# Designing a nanobody against the ATP synthase epsilon chain

The target is the ATP synthase epsilon chain from Gammaproteobacteria: MDKCFRLNIVTTETKIYSGDSRKLIVTGVLGELEILYNHTPFLTSLAIGPIWFEDSSGKLNSFIMLGGILEVQPTVSTILGDSVIRADNLDEAAAIEAKANSERIFSKKGSNIDYAKVKNELAVAVAQLRLIRKLKDKR

The starting binder is a nanobody of 117 residues: EVQLVESGGGLVQPGGSLRLSCVGSGRITSDYFNGWYRQAPGQEPEFLARIFPGGSTYYADSVKGRFTISRDLAKSTVYLQMDYLKPEDTAVYYCNAFSVFTLSEAWGQGTQVTVSS

Residues are numbered sequentially along each chain, with no antibody numbering scheme. The site on the target combines strand residues, including V10, L43, I69, E71, T78 and L80, with a loop running from T11 to K15. The nanobody's CDR2 lies against target L43, I69 and E71, its CDR3 meets the loop, and F33 of its CDR1 rests on target V10, T78 and L80.

Every structure and outcome here is computed, with nothing measured in a lab. Each round makes substitutions in the binder and is compared with the best design so far.

## Round 1: S56D

Is S56D, in CDR2, predicted to be favourable or unfavourable for binding?

Result: Strongly unfavourable, so it is dropped. Binder S56 sits against target L43 and E71 and hydrogen-bonds to E71 through both backbone and side chain. The variant has no reliable pose, but aspartate would put a negative charge beside that glutamate, and repulsion is a likely cause.

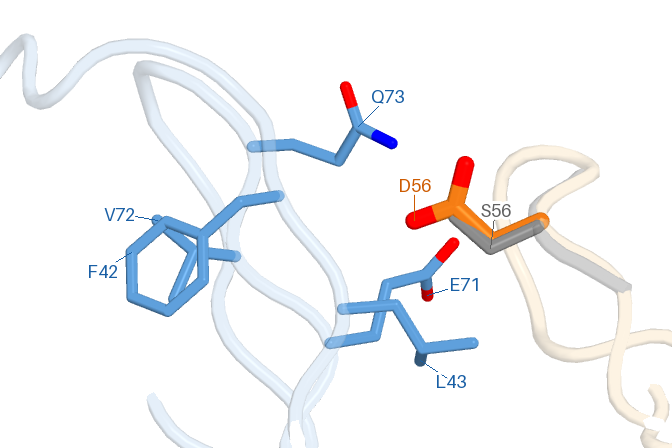
S56D laid onto the earlier pose near target L43 and E71, with the old side chain in gray, the new one in orange and target residues in blue. Here and below, any dashes link polar atoms that lie close in one sampled model; the text follows the consensus of the predictions, so the two can differ.

## Round 2: P53Q

Does predicted binding survive P53Q, in CDR2, intact?

Result: No, it weakens sharply, and the proline stays. Binder P53 rests on target T78, whereas the glutamine variant cannot be placed with confidence. Proline restricts the backbone, so it may hold CDR2 in a shape that a flexible glutamine does not maintain.

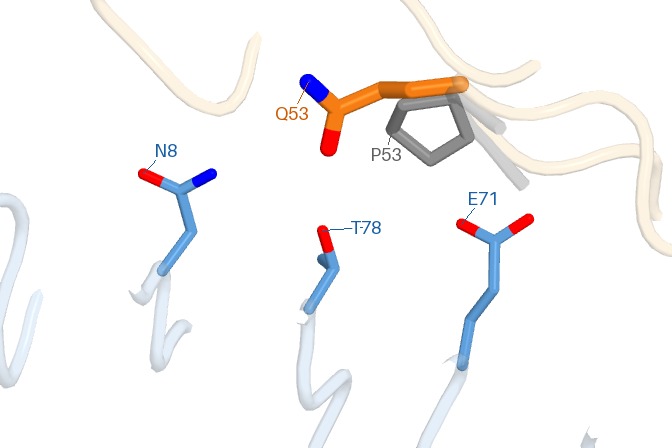
P53Q laid onto the earlier pose, with target N8, E71 and T78.

## Round 3: P53K + Y58R

How does P53K + Y58R, both in CDR2, affect the computed favourability of binding?

Result: It falls a long way, and neither substitution is kept. Binder P53 contacts target T78, and binder Y58 covers the hydrophobic target residues L43 and I69. No dependable pose emerges with long, positively charged side chains in their place. Losing either the proline or the aromatic ring could be responsible, and this round cannot separate the two.

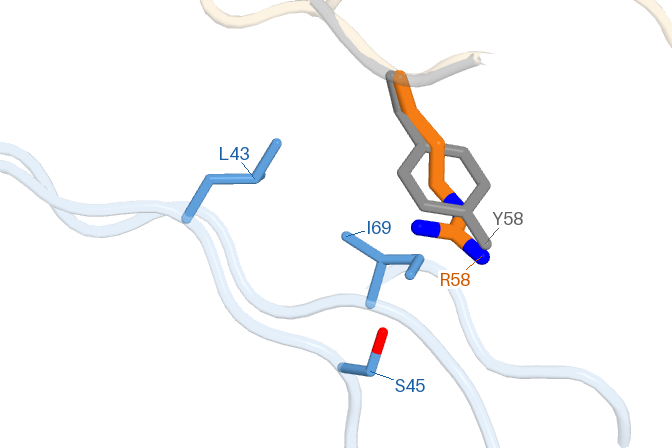
Y58R laid onto the earlier pose, with target L43, S45 and I69.

## Round 4: T57S + L103I

Does T57S + L103I, in CDR2 and CDR3 respectively, weaken predicted binding?

Result: No, it strengthens it, and both are carried forward. Binder position 57 only grazes target L43, as either threonine or serine. Binder L103 lies against target V10, T14 and K15, and I103 keeps these while also reaching T12 and E13. A closer fit of isoleucine along the loop is plausible, but neither substitution is tested alone, so the gain belongs to the pair.

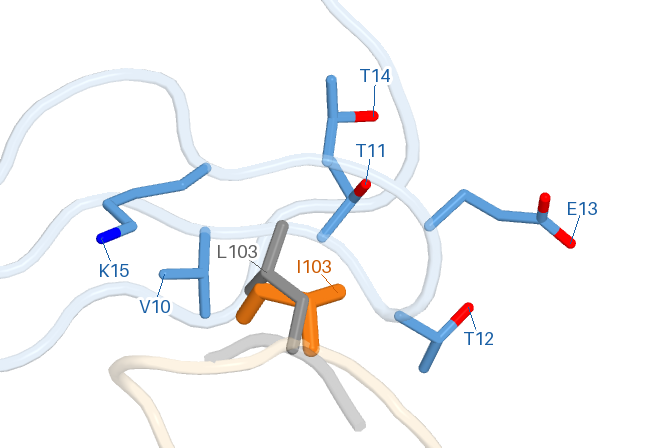
L103I beside target V10 and the loop from T11 to K15.

## Round 5: G54A

Would you expect G54A, in CDR2, to help this binder engage the target?

Result: No, it is predicted to hinder engagement badly, and it is discarded. In the best design so far, the backbone of binder G54 hydrogen-bonds to target E71 and Q73. Adding just a methyl group leaves the pose uncertain. The loop may need a backbone conformation that favours glycine, or there may be no room for a side chain.

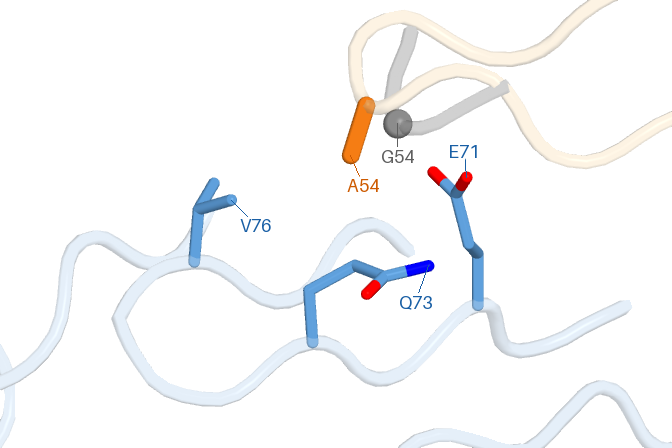
G54A with target E71, Q73 and V76.

## Round 6: S56L

Does S56L, in CDR2, come out as favourable or unfavourable for modelled binding?

Result: Favourable, and it joins the best design so far. Binder L56 gives up the serine's side-chain hydrogen bond to target E71 but keeps the backbone one. It still lies against target L43 and E71, and now reaches F42 too. The added hydrophobic contact appears to be worth more than the lost polar bond.

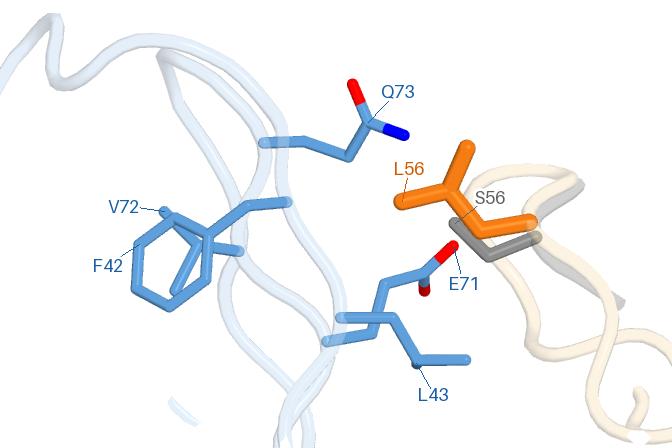
S56L with target F42, L43 and E71.

## Round 7: G54P + F101N

Is binding predicted to stay intact after G54P + F101N, in CDR2 and CDR3 respectively?

Result: No, it is predicted to weaken greatly, and both are dropped. Binder G54 bonds through its backbone to target E71 and Q73, as binder F101 does to target K15. The variant yields no trustworthy pose. Proline lacks a backbone NH and constrains the loop, making it a natural suspect after round 5, but the effect of F101N alone is unknown.

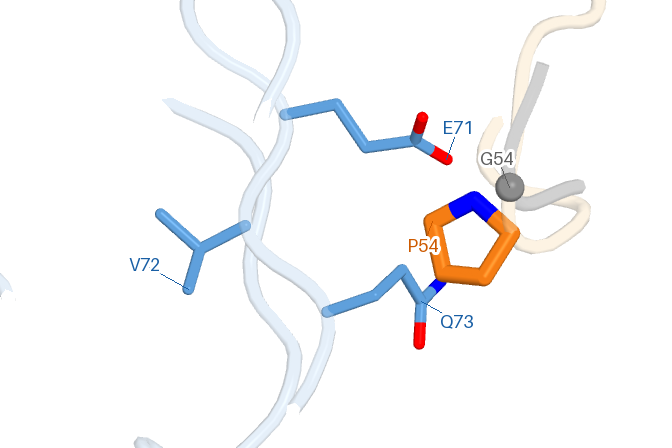
G54P laid onto the earlier pose, with target E71, V72 and Q73.

## Round 8: L56I

What does L56I, in CDR2, do to the predicted favourability of binding?

Result: It drops steeply, so leucine remains. Binder L56 fits against target F42, L43 and E71, yet its isomer gives no convincing pose. Hydrophobicity alone seems insufficient. Isoleucine branches at the beta carbon, next to the backbone, where it may crowd the backbone hydrogen bond to target E71.

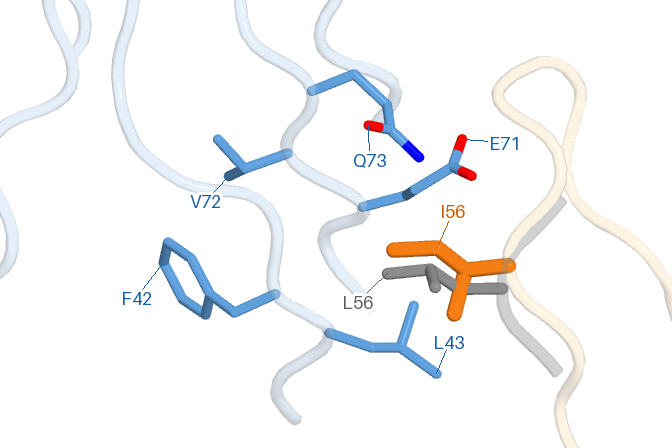
L56I with target F42, L43 and E71.

## Round 9: F98Q

Is F98Q, in CDR3, computed to weaken binding?

Result: Yes, it is, and the phenylalanine is retained. Binder F98 presses against target T12, while Q98 only brushes T11 and T12. The pose survives, but a slender polar side chain probably covers this part of the loop less well than a broad ring.

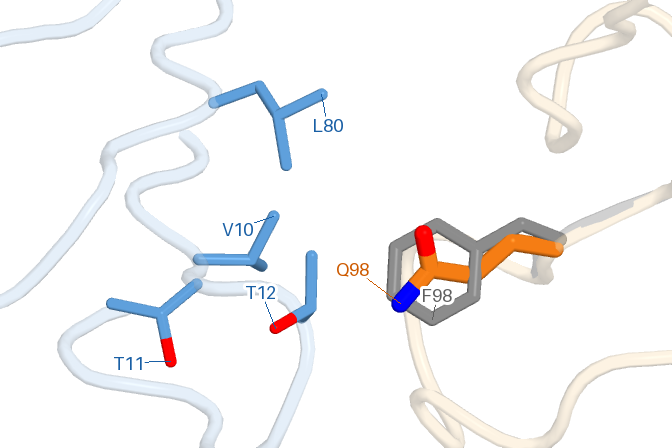
F98Q with target V10, T11, T12 and L80.

## Round 10: G55A

Should G55A, in CDR2, help the binder engage the target?

Result: No, predicted engagement is much poorer, and it is set aside. Binder G55 makes a backbone hydrogen bond to target E71, and the alanine variant has no well-defined pose. As at binder G54, the turn may depend on backbone angles that are easy only for glycine.

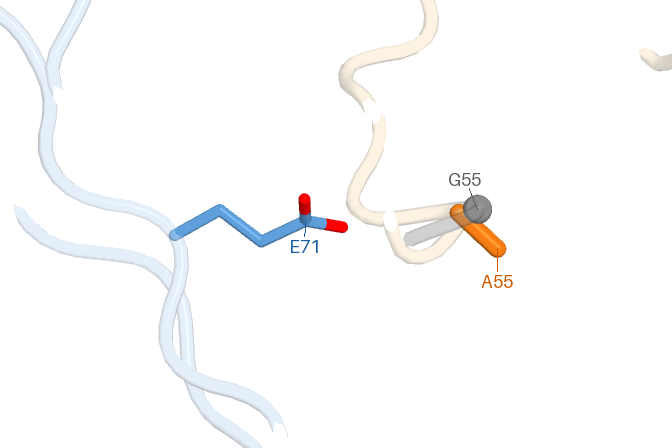
G55A laid onto the earlier pose, with target E71.

## Round 11: Y58D

Do the predictions make Y58D, in CDR2, favourable or unfavourable for binding?

Result: Very unfavourable, so tyrosine stays. The variant cannot be positioned reliably. Aspartate would replace the ring of binder Y58, which covers target L43 and I69, with a short charged group poorly suited to a nonpolar surface. That reading also fits round 3, where arginine is tried here.

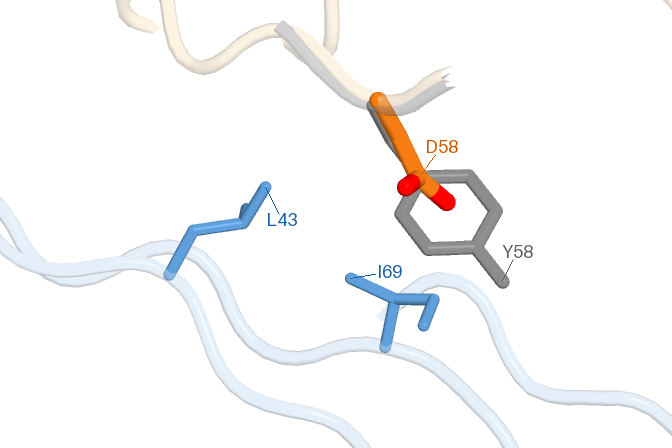
Y58D laid onto the earlier pose, with target L43 and I69.

## Round 12: L56N

Does modelled binding come through L56N, in CDR2, intact?

Result: No, it weakens considerably, and the substitution is rejected. Binder N56 keeps the contacts with target L43 and E71, including the backbone hydrogen bond, and adds a hydrogen bond to Q73. However, it loses the leucine's contact with target F42. As in round 6, nonpolar contact seems to count for more here than an extra polar bond.

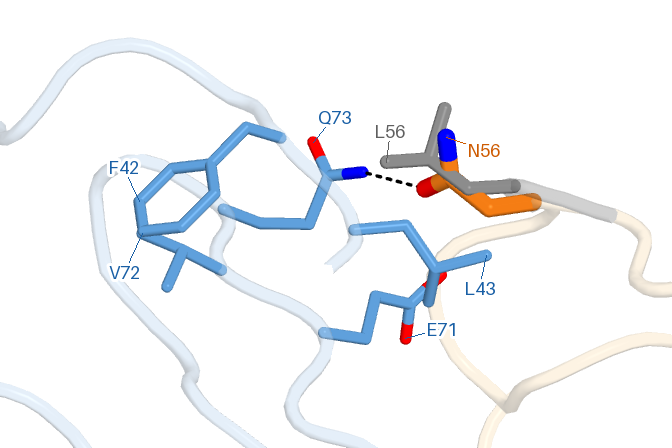
L56N with target F42, L43, E71 and Q73.

## Round 13: L56V

How is the computed favourability of binding affected by L56V, in CDR2?

Result: It goes down sharply, and leucine is kept. No credible pose is found. Valine may be too short to reach target F42 as binder L56 does, but serine holds a pose without that contact. The beta branch that valine shares with isoleucine is therefore a likelier reason for losing the pose.

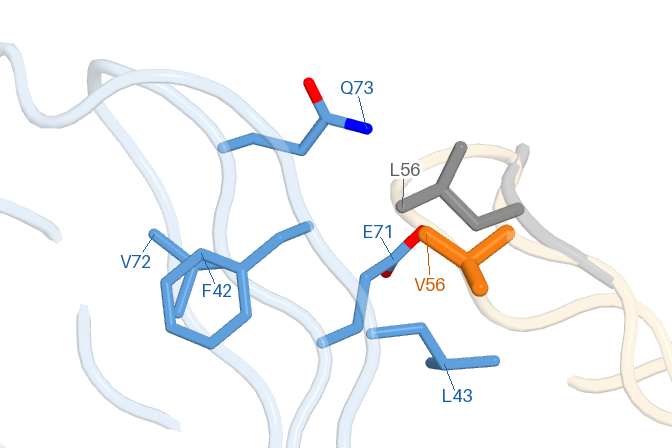
L56V laid onto the earlier pose, with target F42, L43 and E71.

## Round 14: G55Y

Does G55Y, in CDR2, weaken binding in the prediction?

Result: Yes, severely, and it is not kept. Binder G55 offers target E71 a backbone hydrogen bond, and with tyrosine the placement becomes uncertain. Since small alanine also fares badly, the loss of glycine probably matters more than the bulk of the ring.

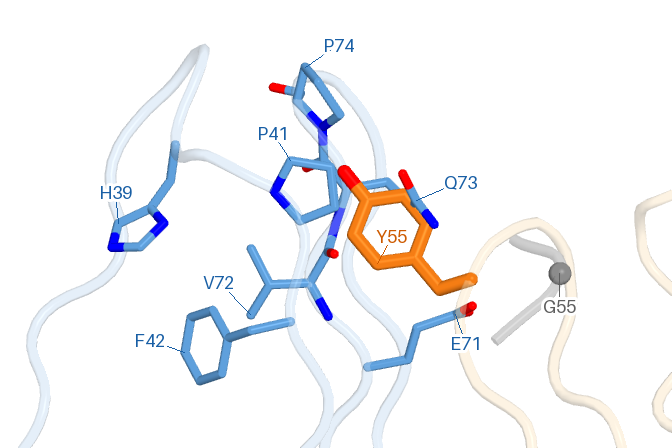
G55Y laid onto the earlier pose, with target residues including P41, F42, E71 and Q73.

## Round 15: E105H

Would you expect E105H, in CDR3, to help engagement with the target?

Result: Yes, it is predicted to help, and it is kept. Binder E105 has no consistent contact with the target, whereas H105 hydrogen-bonds to the backbone of target T12. Histidine can donate a hydrogen bond, which a charged glutamate cannot, and this new link to the loop may explain the gain.

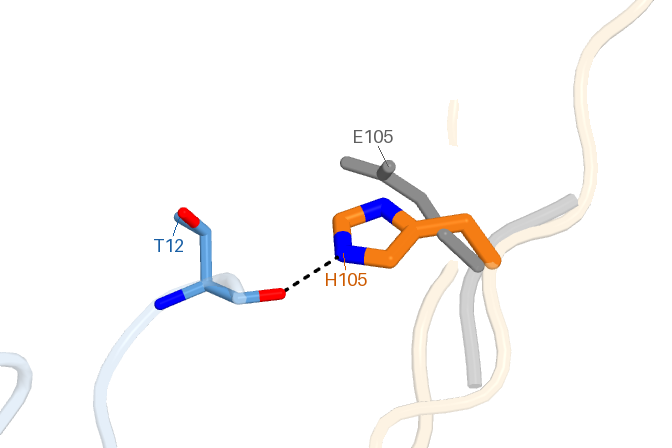
E105H with target T12.

## The best design overall

The best design carries S56L + T57S + L103I + E105H. It has a confidently modelled interface and is predicted to bind far better than the starting nanobody.

Its sequence is: EVQLVESGGGLVQPGGSLRLSCVGSGRITSDYFNGWYRQAPGQEPEFLARIFPGGLSYYADSVKGRFTISRDLAKSTVYLQMDYLKPEDTAVYYCNAFSVFTISHAWGQGTQVTVSS

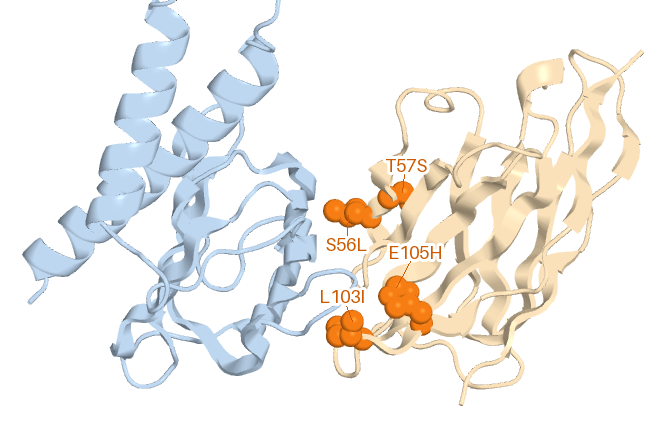
The whole final complex, with the target in pale blue, the binder in pale orange and the side chains that differ from the start as orange spheres.

## What this target wants from a binder

The predictions favour a CDR2 that presents its backbone to target E71 and Q73, with proline at binder position 53 and glycine at 54 and 55. Beside that turn, they favour leucine at binder 56 against target F42 and L43, and tyrosine at 58 over target L43 and I69. Binder F33, R50 and F52 also meet the target's strands, around L80, but are never varied.

Along the target's T11 to K15 loop, the predictions favour an aromatic ring at binder 98 and a hydrogen-bonding histidine at 105. Isoleucine at binder 103 is supported only together with serine at 57. Binder V100 contacts target N8 and the backbone of binder F101 bonds to target K15, though neither is tested alone.

The changes the predictions count against are replacing the CDR2 proline or glycines, putting aspartate, asparagine or a beta-branched residue at binder 56, and exchanging the rings at binder 58 and 98 for charged or polar side chains.